The binder covered a surface of a JAB domain-containing protein from Janthinobacterium, made up mainly of a strand near the target's N-terminus, a strand near its C-terminus and the start of a helix. The binder, a 64-residue miniprotein, ran a strand between those two target strands and rested its two helices alongside.

Target: MWQMPSQKIYVLFQASVLETFDVYRQNSRTATEAGGVLLGHVRGEHLEVIQATPPLAGDVRHRMQYERNDPAHQTIADLMWRQSDGETRYLGEWHTHPEDRPSPSRVDMNGWTHRALARQDGRATLAVIVGRVGLYVSLVDGAGETALFLECQSS

Starting binder: LRIFGVVISPKEPSEELAEAFKKEGEEFLEEKMKEKGITEEELKDKLFEWVDKFLEERGYDDDN

This is the structural model for those sequences.
């Protein structure tokens, strides 16, 4: 399926999401990978990410492996959806890499594609890898992914 | 107000474009965050509008 927005896609990360990324960024040699789901708003073709769930006790975390296994990630997403009357919804997922400028592995891409194909709303999945220095940000559907290149932020 | 943006483009940008976007976008945000009475929603709307114009002026208007 090839239904990605064609050209200009904007993703806004609220400060609280970036703070969560900072908490779990793998800045030490022993830090384990972390991850969770991304929640927020759809504004036309653009996305506003307002919450990232943290790694949870049921997740698998190693220095170079993260598996989102705890069912509470979905429970949190459902609660936020209900409390916001549908405005705050699942947008995608995030995890960390122990490298400065991350890129997805084959395992990452396979997992993202699989989960994107399972979505009932047909939307592409926002996929974020948090590196030690930068982010890798992409939208993934069943046909592939589109990496995102331009960035700016407030100080 | 704190707003961060990542602009996604299917076309790979030049270094010149990426550097200009970062510099001018940060200047835009700094200026708008100084405006008294601006709400968070207004800032977000102005940011998206600014990004659209920035890219359109440089030929990233896509579907045409």
């Amino acid at each position: 399926m090839w239904q990605m927005p064609s050209q200009k896609i904007y993703v806004l990360f609220q400060a609280s999401v970036l703070e969560t990324f900072d908490v779990y960024r793998q800045n030490s040699r022993t830090a384990t990978e972390a991850g969770g789901v991304l929640l927020g708003h759809v504004r036309g073709e653009h996305l506003e990410v307002i919450q990232a769930t943290p790694p949870l006790a049921g997740d698998v975390r190693h220095r170079m492996q993260y598996e989102r296994n705890d069912p509470a990630h979905q429970t949190i997403a459902d609660l936020m959806w209900r409390q916001s009357d549908g405005e705050t919804r699942y947008l995608g997922e995030w995890h960390t890499h122990p490298e400065d400028r991350p890129s997805p592995s084959r395992v990452d891409m396979n997992g993202w594609t699989h989960r994107a194909l399972a979505r009932q709303d047909g939307r592409a999945t926002l996929a974020v890898i948090v590196g030690r220095v930068g982010l890798y940000v992409s939208l993934v559907d069943g046909a592939g992914e589109t990496a995102l290149f331009l960035e700016c932020q407030s100080s | 107000l704190r707003i961060f943006g990542v602009v996604i483009s299917p076309k790979e940008p030049s270094e010149e474009l990426a550097e200009a976007f970062k510099k001018e976008g940060e200047e835009f945000l700094e200026e708008k965050m100084k405006e008294k009475g601006i709400t968070e929603e207004e800032l977000k709307d102005k940011l998206f509008e600014w990004v659209d114009k920035f890219l359109e002026e440089r030929g990233y208007d896509d579907d045409n």

All structures and binding effects described here were computed, not measured. Substitutions always refer to the binder, and each mutant was built from and compared with the incumbent, the best design up to that point.

## Mutant 1: K22W, D62N

Binder K22, in the first helix, grazed target E151 and C152, while loop residue D62 grazed target K8. The mutant was a poorer predicted binder. It could not be placed reliably on the target, and such faint original contacts do not explain why.

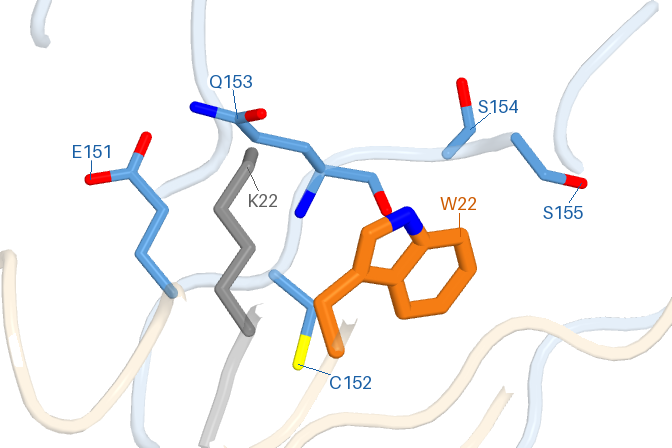
K22W near target E151 and C152, with the old side chain gray, the new one orange and target residues blue. Here and below, any dashes link polar atoms that lie close in one sampled model; the text follows the consensus of the predictions, so the two can differ.

## Mutant 2: I3H, F21L

Binder I3 lay against target L12 and hydrogen-bonded through its backbone to target S154; F21 covered target L150, E151 and C152. Predicted affinity decreased, and no dependable complex emerged. A more polar histidine and a smaller leucine may each have weakened nonpolar packing.

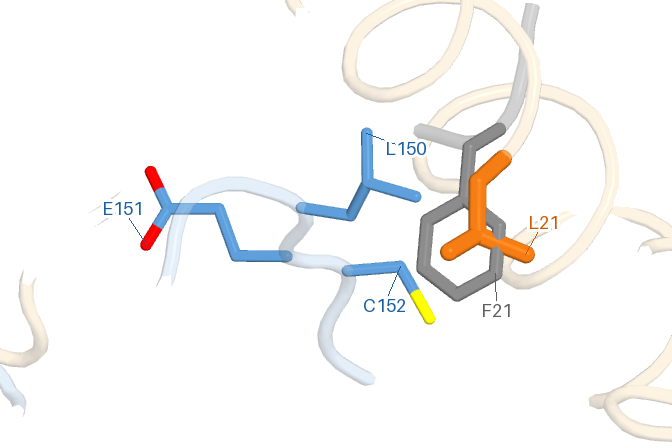
F21L, overlaid on the incumbent's pose, beside target L150, E151 and C152.

## Mutant 3: F4G, L17A

Binder strand residue F4 paired with the backbone of target F13 and nestled against target F13, L18 and Q153. Helix residue L17 touched target L150. The mutant underperformed in silico, with no well-defined binding mode. Both substitutions removed hydrophobic bulk, probably leaving gaps.

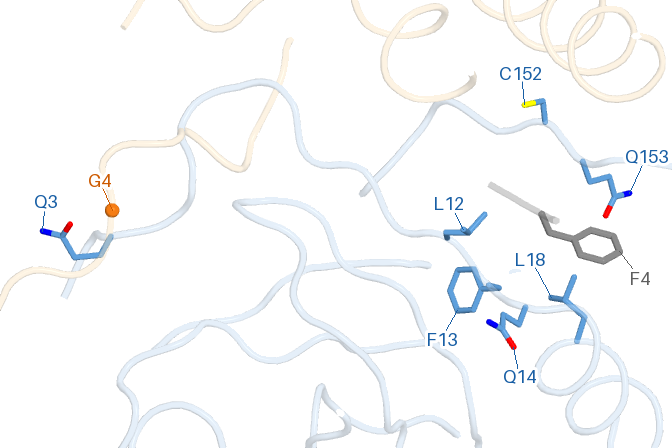
F4G, overlaid on the incumbent's pose, near target F13, L18 and Q153.

## Mutant 4: F4Y, K44Y, V51A

Binder F4 sat against target F13, L18 and Q153. In the second helix, K44 touched target L12 and formed a salt bridge with target E48, while V51 met target Y10. Predicted affinity increased greatly, and this mutant became the incumbent.

Y4 kept the old contacts, reached target L135 and hydrogen-bonded to target E151. Y44 gave up the salt bridge but lay against target L12, Q14 and E48, hydrogen-bonding to Q14. A51 still touched target Y10. Tyrosine's combination of a broad ring and a hydroxyl plausibly suited both partly polar sites, although no substitution was tested alone.

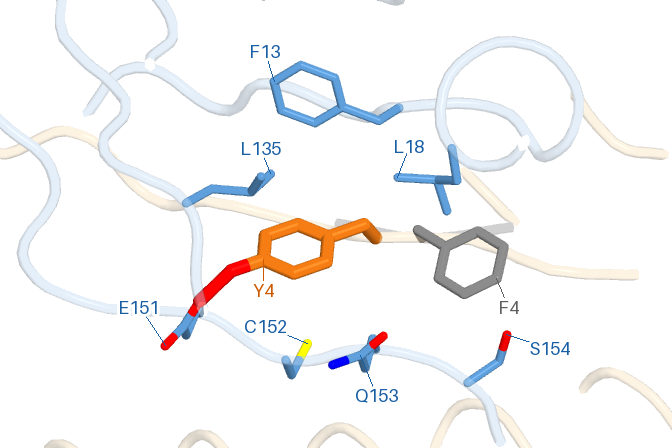
F4Y among target F13, L18, L135, E151 and Q153.

## Mutant 5: E41M, A51V, D52P

All three positions lay in the binder's second helix. E41 brushed target R43, A51 touched target Y10, and D52 formed a salt bridge with target K8 and hydrogen bonds with Y10. The mutant scored far below the incumbent in silico and had no trustworthy placement. Proline was the likeliest cause, since it disrupts helices and lacks the carboxylate, whereas V51 had been accommodated in the starting design.

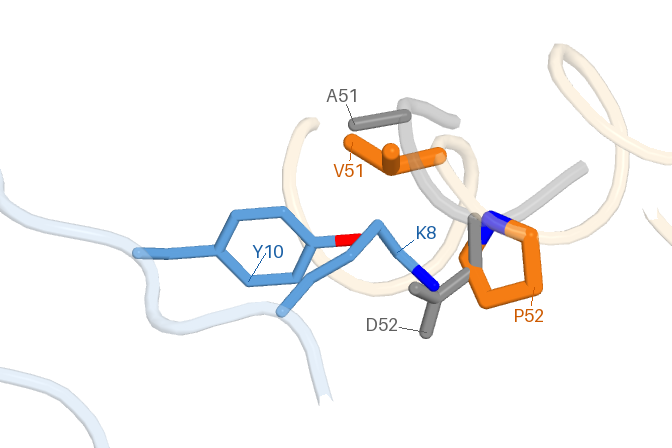
D52P and A51V, overlaid on the incumbent's pose, near target K8 and Y10.

## Mutant 6: V7I, L29N

Binder strand residue V7 fitted among target K8, Y10 and L150, pairing with the L150 backbone. Helix residue L29 leaned on target Q153 and S154. These substitutions were expected to hurt badly, and the complex was left unresolved. Isoleucine may have crowded the strand, or asparagine may have loosened the helix's packing.

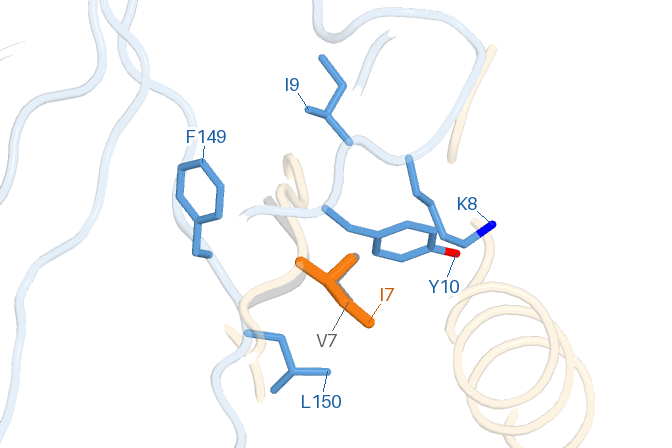
V7I near target K8, Y10 and L150.

## Mutant 7: Y4W, L29F

Binder Y4 occupied the site lined by target F13, L18, L135, E151 and Q153, and L29 touched target Q153 and S154. The result was a much poorer predicted binder. The binder shifted: W4 now met target L12 and C152, I3 took over backbone pairing with target F13, and F29 retained only target S154. Tryptophan was perhaps too large for the tyrosine's site, pushing the strand out of register.

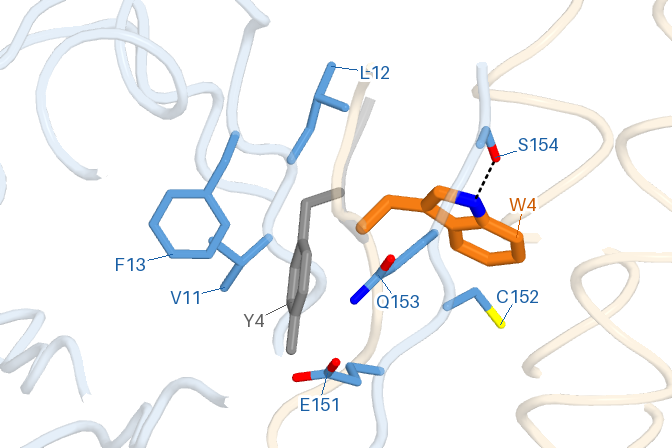
Y4W with target L12, F13 and C152.

## Mutant 8: R2L, E12P

In the binder's loops, R2 lay against target A15 and L18 and formed a salt bridge with target D22, while E12 touched target F149. Predicted affinity fell. L2 kept the nonpolar contacts and added target Q153, and P12 still met F149. The salt bridge was gone, however, as was the hydrogen bond from binder Y44 to target Q14; either loss could have mattered.

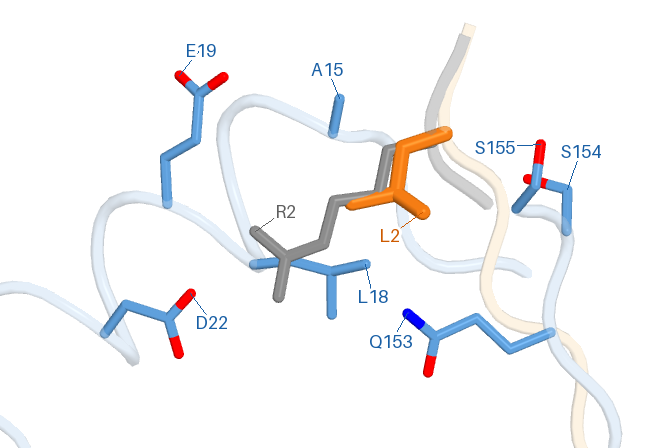
R2L beside target A15, L18 and D22.

## Mutant 9: V6I, D52F

Binder V6 paired with the backbone of target V11 and pointed toward target F13, V137 and L148. D52 engaged target K8 and Y10. The mutant severely underperformed in silico, yielding no credible docked structure. Phenylalanine could not reproduce the aspartate's polar bonds, and isoleucine may have overfilled a snug site.

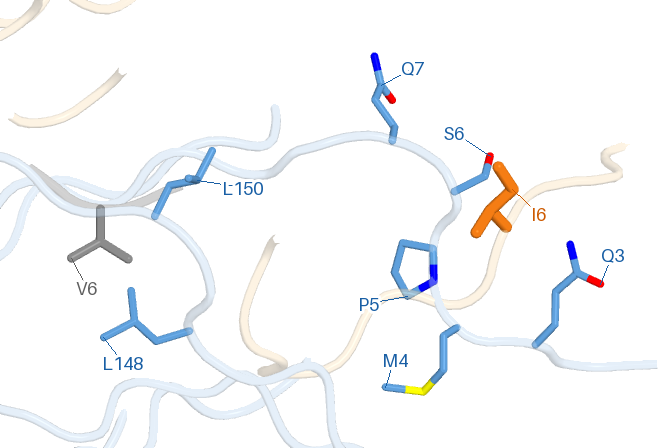
V6I, overlaid on the incumbent's pose, near target L148 and L150.

## Mutant 10: I3T, Y4D

Binder I3 was held by backbone hydrogen bonds to target S154, and Y4 filled the site around target F13 and L18. Predicted affinity dropped sharply, and the binder's position became uncertain. Aspartate probably suffered from placing a charge among hydrophobic residues and near acidic target E151, although threonine may have contributed.

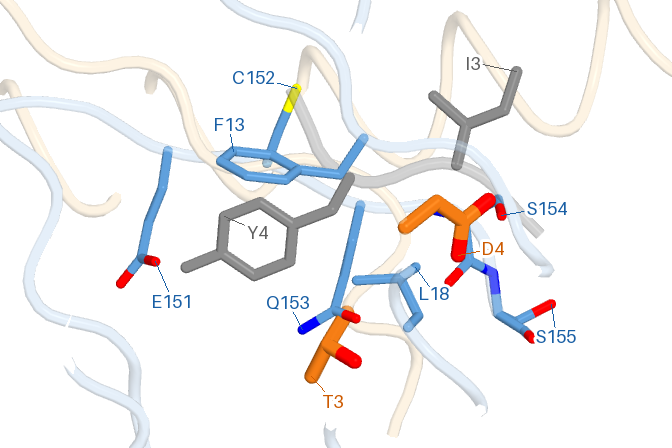
Y4D and I3T, overlaid on the incumbent's pose, near target F13, L18, E151 and S154.

## Mutant 11: V7I, P13Q, F48E

Binder V7 touched target K8, Y10 and L150, loop residue P13 rested on target F149 and L150, and helix residue F48 covered target Y10, L12 and H46. The mutant scored far below the incumbent in the calculations, without a convincing binding mode. Polar replacements for P13 and F48 likely spoiled hydrophobic packing. V7I had again accompanied a large loss, but never on its own.

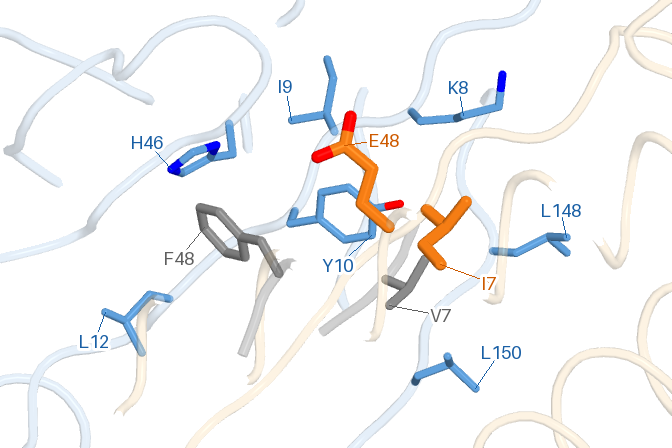
V7I and F48E near target Y10, L12, H46 and L150.

## Mutant 12: V6F, P10Y, M33E

Binder V6 faced target F13, V137 and L148, P10 touched target P5 and S6, and M33 met target S154. The combination was expected to hurt greatly. F6 lost both the valine's packing and its backbone pairing with target V11, suggesting that the ring did not fit. Y10 of the binder met target M4 and T146, while E33 only skimmed target S154 and S155.

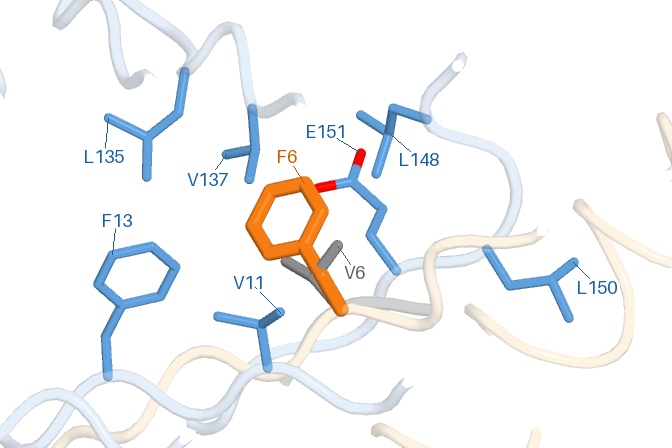
V6F near target V11, F13, V137 and L148.

## Mutant 13: G5L, S9G

In the binder's strand, G5 paired with the backbone of target C152, and S9 lightly touched target K8, T146, A147 and F149. This mutant far outperformed the incumbent in silico and replaced it. L5 preserved the pairing and added side-chain packing against target Y10 and C152, while G9 made only glancing contacts. Leucine probably filled space that glycine had left empty, though a contribution from S9G could not be excluded.

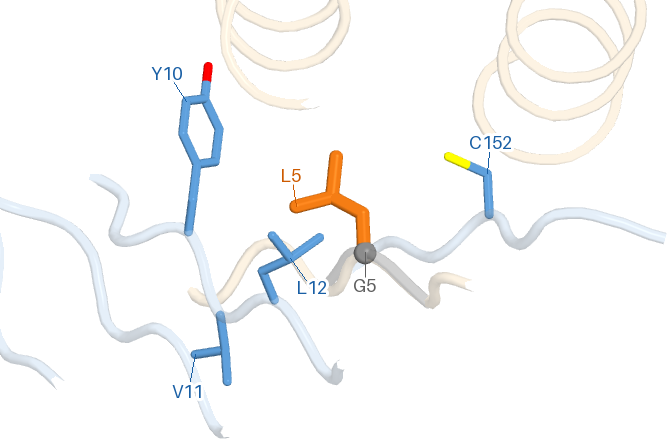
G5L with target Y10 and C152.

## Mutant 14: K11E, K22R

Binder loop residue K11 had no persistent target contact, and K22 brushed target E151, C152 and Q153. The mutant was a better predicted binder and was carried forward. E11 touched target F149 and formed a salt bridge with target K8, which lost its bridge to binder D52. Binder V7 gained backbone pairing with target F149, while R22 remained peripheral. Reversing the charge near target K8 seemed the likelier source of the gain.

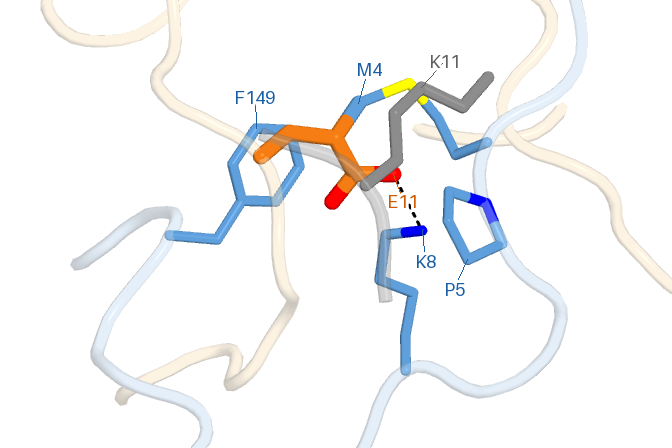
K11E beside target K8 and F149.

## Mutant 15: F48L, D62E

Binder F48 covered target Y10, L12 and H46, and D62 grazed target S6 and Q7. Predicted affinity decreased. L48 reached the same residues, E62 made no lasting contact, and target K8 switched its salt bridge from binder E11 back to D52. Leucine may have covered this partly aromatic patch less fully than phenylalanine.

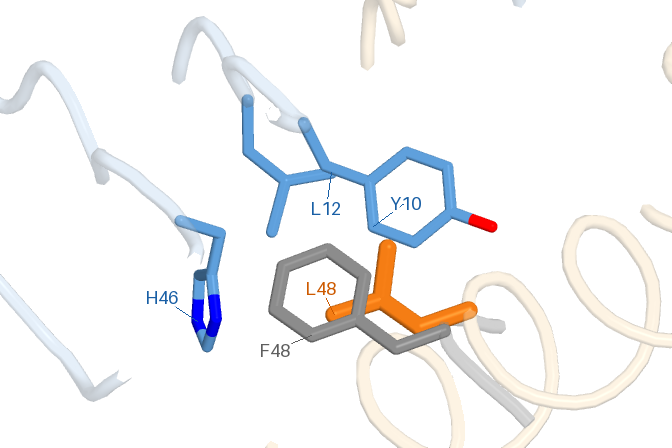
F48L against target Y10, L12 and H46.

## Mutant 16: I3V, F21Y

Binder I3 contacted target L12 and S154, and F21 lay over target L150, E151 and C152. The mutant scored below the incumbent in silico. Both new residues kept those partners, so their contacts did not explain the decline. Small disturbances nearby, including the loss of binder L5's packing against target C152, may have played a part.

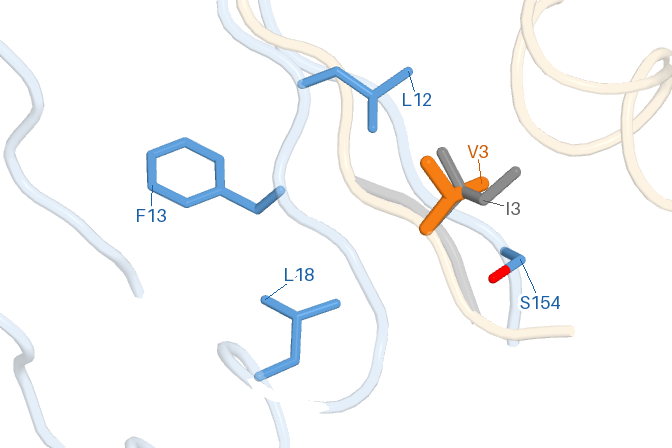
I3V near target L12 and S154.

## Mutant 17: G9P, G25S

In the incumbent, binder G9 formed a backbone hydrogen bond with target A147, and helix residue G25 just reached target C152. The pair was expected to hurt binding. S25 settled against C152, but P9 lost the A147 bond and touched target M4 instead; binder R2 also lost its hold on target A15. Proline's rigid ring and missing amide hydrogen probably interfered with strand pairing.

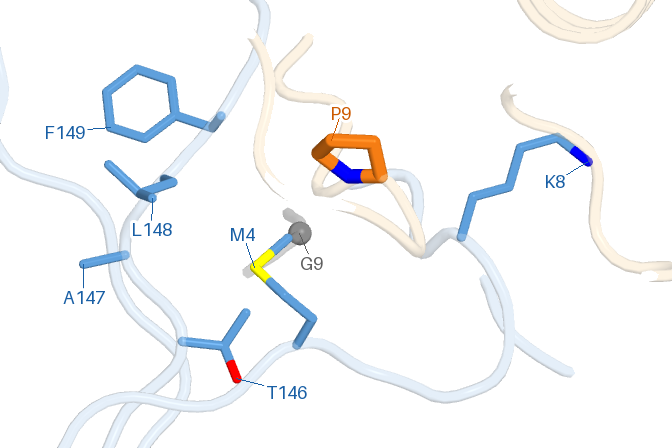
G9P near target M4 and A147.

## What the predictions favored

Mutant 14 was the best design overall, a far better predicted binder than the starting one. It carried F4Y, G5L, S9G, K11E, K22R, K44Y and V51A.

Final binder: LRIYLVVIGPEEPSEELAEAFRKEGEEFLEEKMKEKGITEEELYDKLFEWADKFLEERGYDDDN

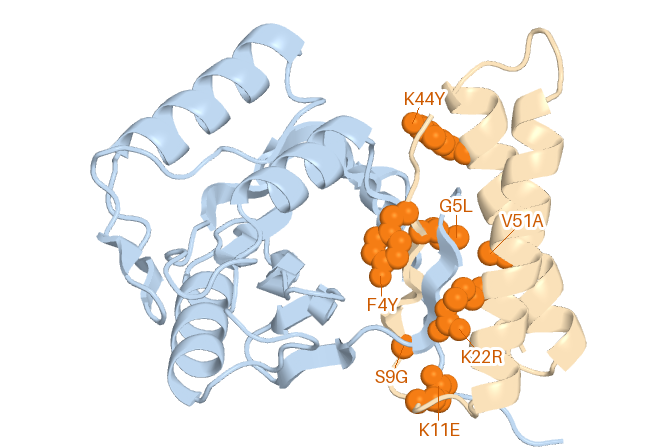
The final complex, with the target pale blue, the binder pale orange and side chains that differ from the start as orange spheres.

Because substitutions always came in groups, preferences at single positions remained inferences. The predictions favored a binder whose residues 2 to 9 paired through their backbone with both target segments, I9 to A15 and A147 to S154. Along that stretch they favored tyrosine at 4, against target F13 and L18 and bonded to E151; leucine at 5, against target Y10 and C152; compact valines at 6 and 7; and glycine at 9.

Around this core, the best models covered target L150 with binder P13, L17 and F21, and target L12 with the aromatic Y44 and F48. Polar partners completed the interface: binder R2 for target D22, E11 for target K8, and D52 for target Y10. The predictions argued against glycine, aspartate or tryptophan at 4, larger side chains at 6 and 7, proline at 9 or 52, and smaller or more polar replacements for the phenylalanines at 21 and 48.